A methionine, set just ahead of an arginine, is the landmark of our site on an mRNA interferase from Actinomycetes. Facing it is a three-helix minibinder of 63 residues. Every structure and effect you'll meet is computed rather than measured.

Here is the target: MPTKFPQGFPQRGEIYLVDFDPSRGSEQAGMRPAVVVSHDAINRSSPTVVVAAMTRTIPTKDYPQNVHLEAGSPLKDAGTILGAQLITVDKSRLVRRRGELPPSKVRELGEALRAALDIRGIRQ

And our starting binder: SGPEQVSAQNRKIIASVDSGKVSKKELRAQLKQLRDLLLKYGPKNFPEYAEAAGFVQEEIEEL

Backbone model:
């Protein structure tokens, strides 16, 4: 059987179907995709990772903490990564790998996280 | 209750995936049961369940 983590651990920029069990205090519910946003050093060594939630809703206003994903890149339907909805989850709650963000979207994710967390300063 | 049933079905699906011994047909059936639970308890009681059901439907189609 293929392993859940092809590289041995979930990598930043990968999208997983995640168990957001409400009995464990999550504001999200059910199983839904989320993108791994934590640093790969953490992802490799920690029992947990940080993910950003996703929604199928296309916001009517363009917020800097959100990242739009077009259909087919990599999910079938379009969606939005919510950079302000960060959840720490145990790796056991990552159910199946759904793909990975294209490089341009990884860069946008970084900018969205900075906006969501008000991270300012020199970024050379 | 609704949340307890959803939670139990989530755990069943995770165990099935992690075991690697459940057929795609059976996993699809388990995902359909989760979708149906989310829709049953959704719009009036747990509004986010409707969106979650949509994501589960995508997983059924990609399976």
């Amino acid at each position: 059987m293929p392993t859940k983590f092809p590289q041995g651990f979930p990598q930043r920029g990968e999208i997983y179907l995640v168990d957001f069990d409400p009995s464990r205090g999550s504001e999200q519910a059910g199983m839904r995709p989320a993108v791994v946003v934590s640093h790969d050093a953490i992802n490799r060594s920690s029992p947990t990772v940080v993910v950003a939630a996703m929604t199928r809703t296309i916001p009517t206003k363009d917020y800097p903490q959100n990242v739009h994903l077009e259909a087919g890149s990599p999910l079938k339907d379009a969606g939005t990564i919510l950079g302000a909805q960060l959840i720490t989850v145990d790796k056991s709650r990552l159910v199946r790998r759904r793909g990975e963000l294209p490089p341009s979207k990884v860069r946008e994710l970084g900018e969205a996280l900075r906006a969501a967390l008000d991270i300012r300063g020199i970024r050379q | 209750s609704g949340p307890e049933q959803v939670s139990a079905q989530n755990r069943k699906i995770i165990a099935s995936v992690d075991s690697g011994k459940v057929s795609k047909k059976e996993l699809r059936a388990q995902l359909k049961q989760l979708r149906d639970l989310l829709l049953k308890y959704g719009p009036k009681n747990f509004p986010e369940y409707a969106e979650a059901a949509g994501f589960v439907q995508e997983e059924i189609e990609e399976l």

That methionine is the target's M31. The binder's first two helices lean against it, while the third runs past target arginines R32, R56, R96 and R98.

I14L in the binder: likely on par with the starting design, which remains the running best. In helix 1, isoleucine rests against the target's D19, M31 and V95. The leucine candidate can't be placed reliably, so we have no new contacts to compare.

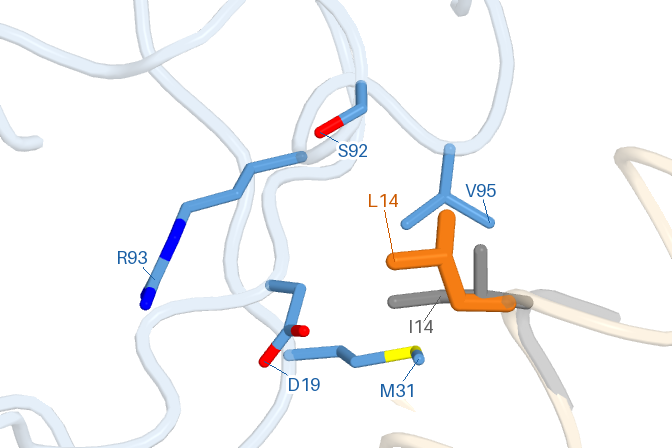
I14L, with the old side chain gray, the new one orange, and target residues including D19, M31 and V95 blue. These views use one predicted model apiece and draw its polar contacts as dashes; some don't hold up in repeat predictions, and the text doesn't count them.

Let's talk about D18N+L38Y+A52N. It helps predicted binding and becomes the running best. In helix 1, N18 trades a salt bridge to target K4 for hydrogen bonds to K4 and the S92 backbone. Positions 38 and 52, in helices 2 and 3, go from grazing the target to hydrogen bonding with it: Y38 with the M31 backbone, N52 with R32 and the A29 backbone. Securing that loop may help, but we can't credit any one edit.

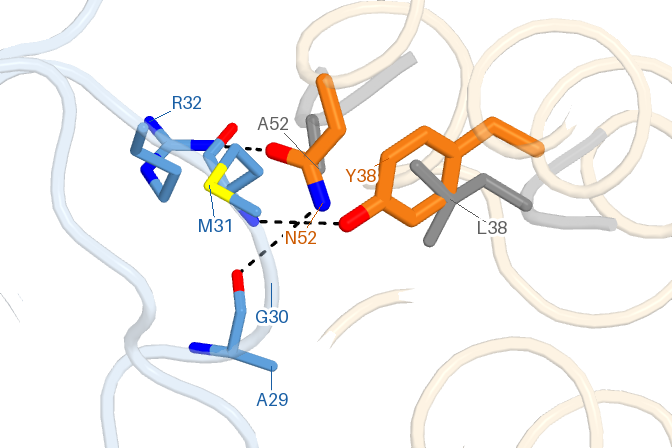
A52N and L38Y beside target A29, G30, M31 and R32.

With K24A+E62Q+L63A, this binder is predicted to grip the target worse, so we drop it. The alanines trim side chains that touch target M1 and R96, while glutamine replaces a residue with a backbone hydrogen bond to R96. The new arrangement is uncertain, as is the culprit.

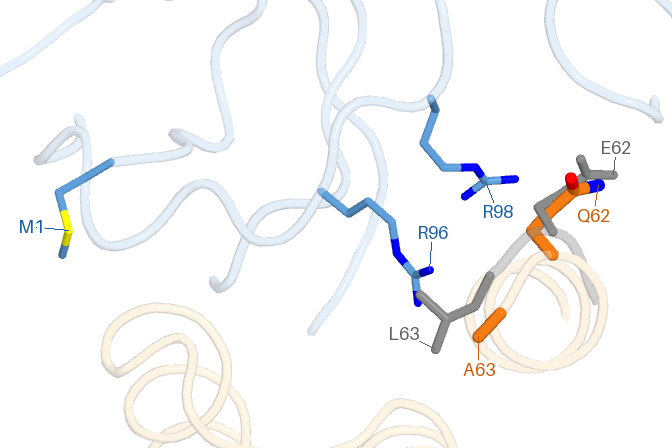
E62Q and L63A with target M1, R96 and R98.

With E62S, the binder likely ranks above the running best, and we keep it. Near the end of helix 3, serine retains the backbone hydrogen bond to target R96 and adds another bond to that arginine. A short hydroxyl may simply be better placed here than a long carboxylate.

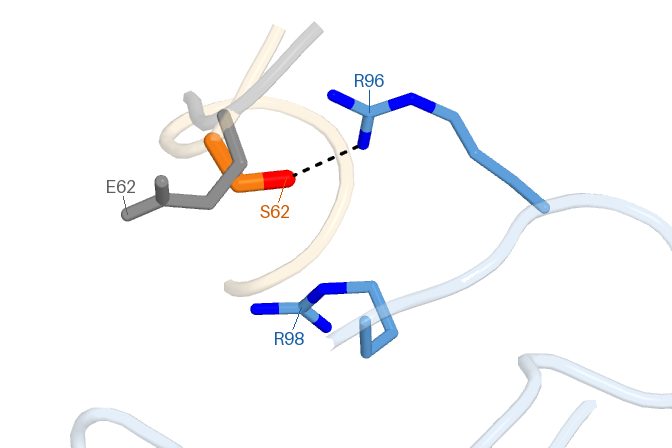
E62S next to target R96 and R98.

F55D in the binder is expected to lower affinity, so the running best stands. The helix 3 phenylalanine lies across target R32, P33, T55 and R56. Aspartate forms salt bridges with both arginines but covers less surface, and helix 1 loses contacts too. In this setting, charge pairing apparently doesn't repay those losses.

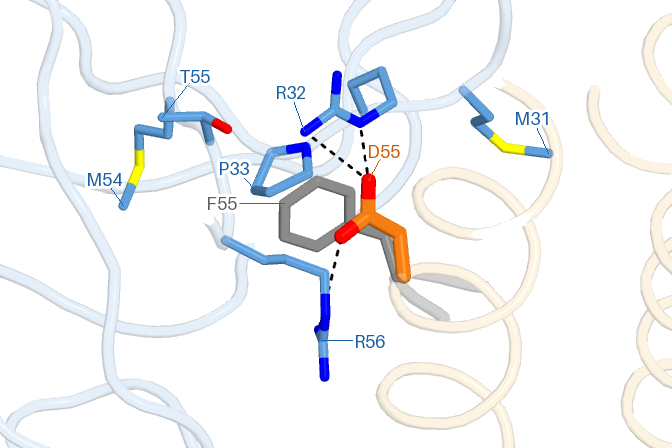
F55D among target R32, P33, T55 and R56.

In our computational screen, E51D is predicted to weaken binding sharply, and we set it aside. From helix 3, glutamate pairs with target R32 and hydrogen bonds to T55 and the R56 backbone. Aspartate has the same charge but is one carbon shorter. Reach probably matters, though we get no dependable structure to check.

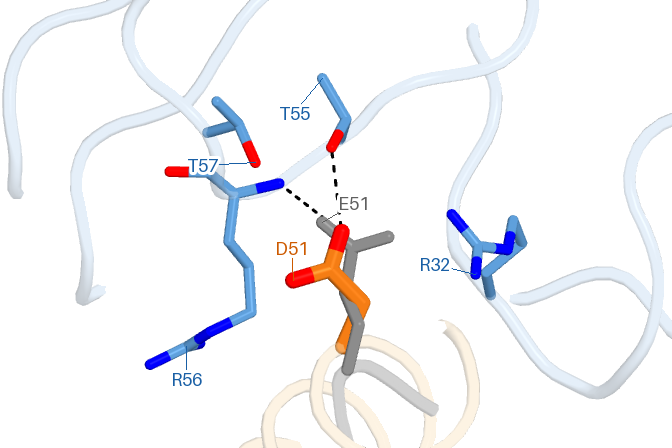
E51D with target R32, T55 and R56.

N10M+L31S+L63S in the binder: likely a much poorer binder than the running best, so it goes no further. Methionine can't reproduce N10's hydrogen bonds to target D19 and D21, and serine shortens L63, which touches target R96. The binder's L31 has no lasting target contact, but might support the fold. Without a trustworthy complex, the blame stays open.

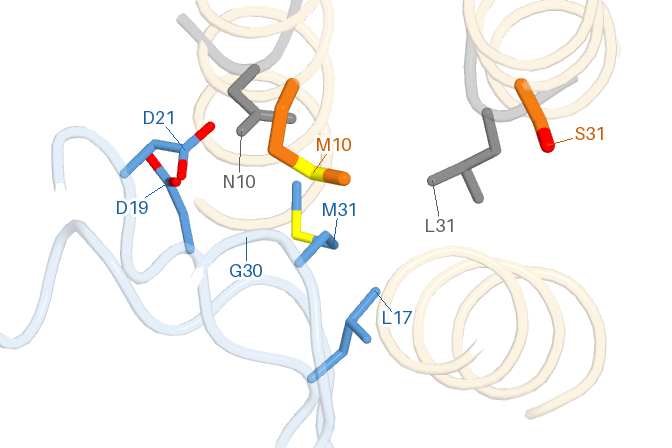
N10M and L31S, overlaid on the earlier design's pose, near target D19, D21 and M31.

Let's talk about E59T. It helps modelled binding and carries forward. This helix 3 position gives up salt bridges to target R96 and R98. Threonine instead nestles against both, keeps touching target L17, and hydrogen bonds to R98. A compact fit seems to be worth more here than opposite charge.

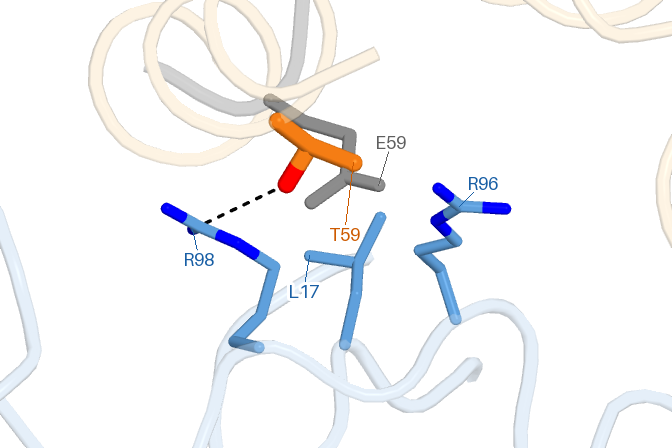
E59T against target L17, R96 and R98.

With N10T, this binder is predicted to grip about the same, so asparagine stays. Threonine still sits against target D19 and M31 but lacks the hydrogen bonds to D19 and D21. Those bonds may add little, perhaps because water satisfies the same groups.

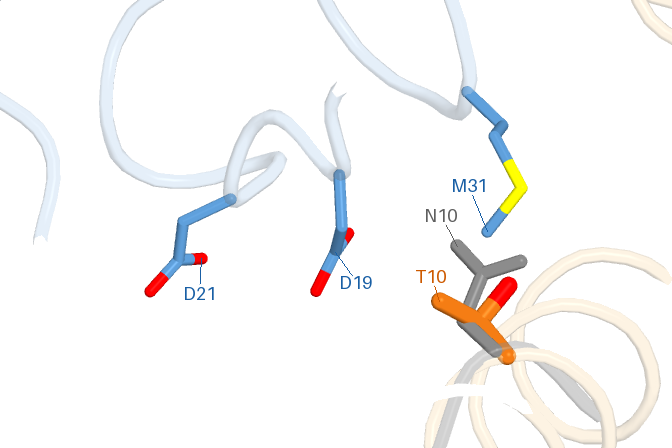
N10T beside target D19, D21 and M31.

With I14L, tried on this newer background, the binder likely ranks above the running best, and we adopt it. Both side chains touch target D19 and R93, so the contacts don't explain the gain. Notice that an edit that looks neutral in the starting design can matter once the binder around it changes.

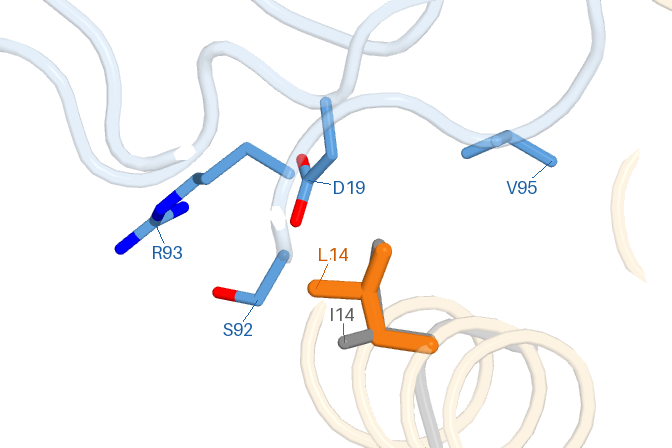
I14L with target D19, S92, R93 and V95.

L14V+N18D+L34I+G54A in the binder is expected to lower affinity greatly, and we discard it. The whole binder docks differently. Its V14 now meets target F20 and G30, its D18 leaves target K4 and S92 for R32, and its I34 shifts from target M31 to V50. Position 54 loses hold of target R56. We can't tell which edit drives the move.

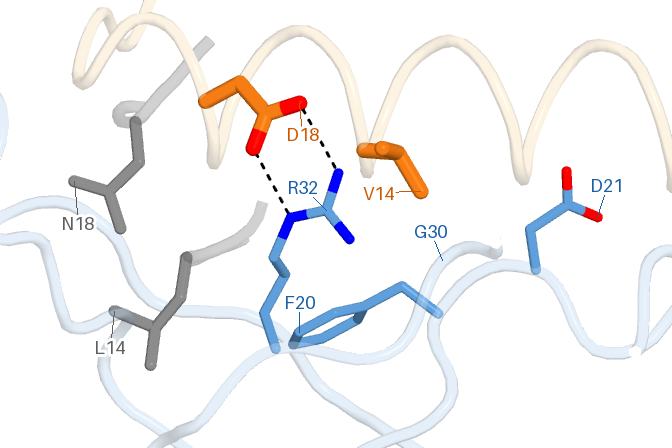
L14V and N18D, with the old binder overlaid on the new pose, near target F20, G30 and R32.

In our screen, L14F+L34Y+N52D+L63Y is predicted to weaken binding severely, leaving the running best in place. Leucines facing target D19, R93, M31 and R96 become bulky aromatics, which may crowd the interface. Aspartate also lacks the amide donor that N52 offers the target's loop backbone. These are guesses, since the candidate finds no clear placement.

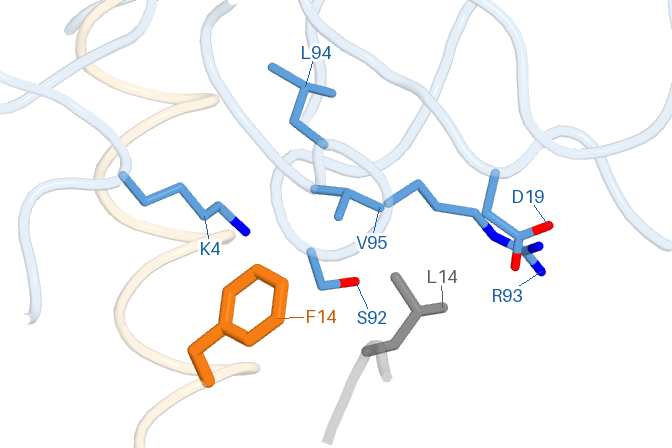
L14F, overlaid on the earlier design's pose, among target D19, R93 and V95.

Y38F in the binder: likely a poorer binder than the running best, so tyrosine stays. This is a clean comparison, because only the hydroxyl goes. The hydrogen bond to the target's M31 backbone goes with it, and the ring merely brushes A29 and M31. That suggests tyrosine earns its place through its polar tip.

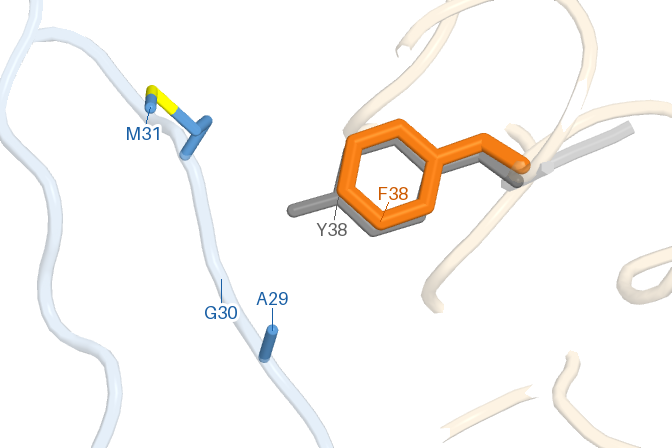
Y38F beside target A29, G30 and M31.

Let's talk about S7M+L14D+E58M. It hurts predicted binding badly and isn't kept. The binder's S7 only skims target D21, but L14D would put an acid beside target D19, and E58M removes the charge that pairs with target R56. Either could be costly, although the resulting complex is too uncertain to say.

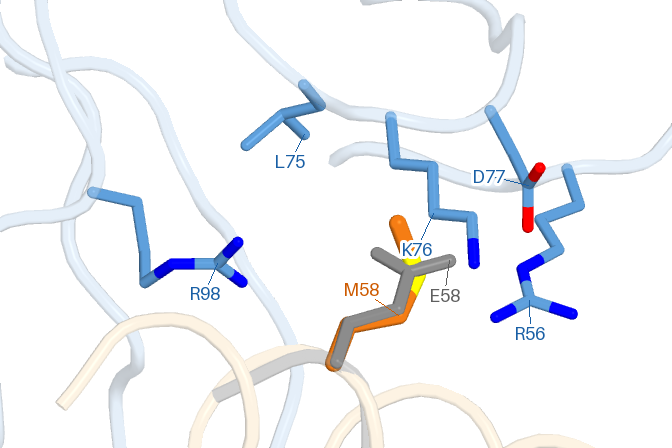
E58M, overlaid on the earlier design's pose, near target R56, K76 and D77.

With N18D+L27M+S62A, this binder is predicted to grip far worse, and we leave it behind. Binder positions 27 and 62 make only glancing contact around target R96, whereas N18 hydrogen bonds to target K4 and the S92 backbone. Losing that amide is a plausible cause, but it isn't isolated, and no reliable structure emerges.

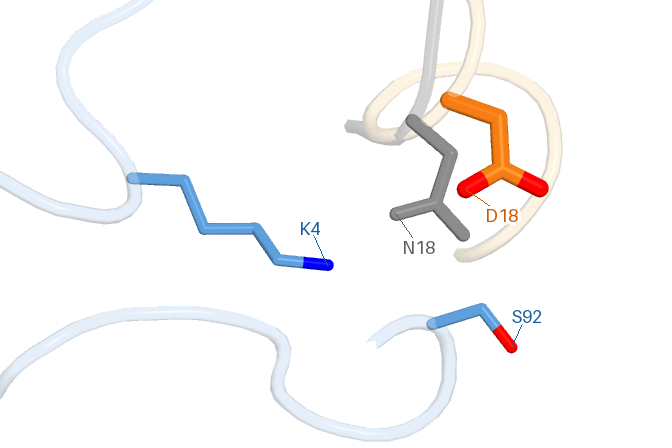
N18D, overlaid on the earlier design's pose, with target K4 and S92.

With S7A+G54A+F55D+E58D, the binder likely ranks above the running best and replaces it. A7 makes no consistent contact. Along helix 3, A54 leans on target R56, while D55 and D58 both form salt bridges to it and touch target P33 and K76, respectively. Remember that F55D alone lowers predicted affinity in an earlier background. Its companions, or the edits adopted since, may accommodate it or simply outweigh its cost.

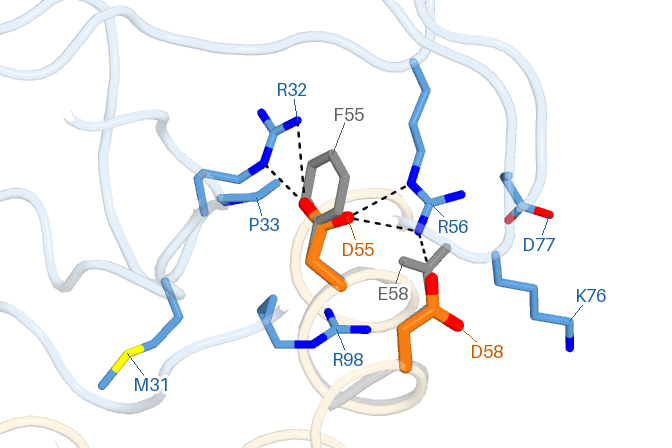
F55D and E58D among target P33, R56, K76 and D77.

That candidate is our overall best, predicted to bind far better than the start. It carries S7A+I14L+D18N+L38Y+A52N+G54A+F55D+E58D+E59T+E62S.

Its sequence is: SGPEQVAAQNRKILASVNSGKVSKKELRAQLKQLRDLYLKYGPKNFPEYAENAADVQDTIESL

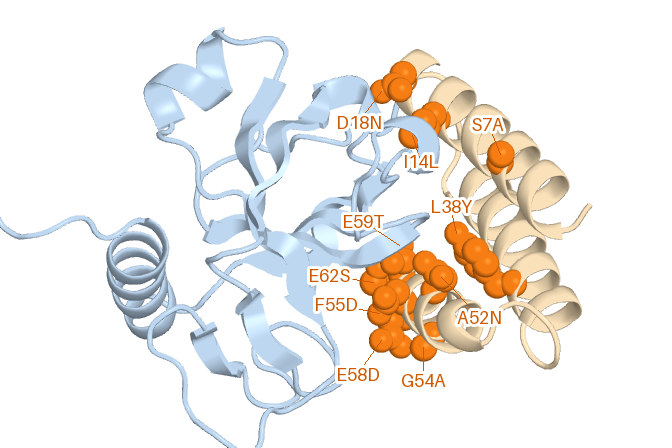
The whole final complex, with the target pale blue, the binder pale orange, and side chains that differ from the start as orange spheres.

So what does this target want? Around its M31, the predictions favor nonpolar cover from binder I13, L34 and V56, together with side chains that hydrogen bond to the loop backbone: tyrosine at 38 and, less certainly, asparagine at 52. On helix 1, they favor leucine at 14 and designs with asparagine at 18, facing target K4 and S92.

On helix 3, they favor a full-length glutamate at 51 for target R32, and small hydroxyl side chains at 59 and 62 near target R96 and R98. Alanine at 54 with aspartates at 55 and 58 surrounds target R56, but that arrangement is supported only as part of a package.

The predictions argue against shortening binder E51, removing the Y38 hydroxyl, or trading the ring at 55 for a charge on its own. Aromatic or acidic residues at 14 also look risky, though that evidence comes only from combined edits.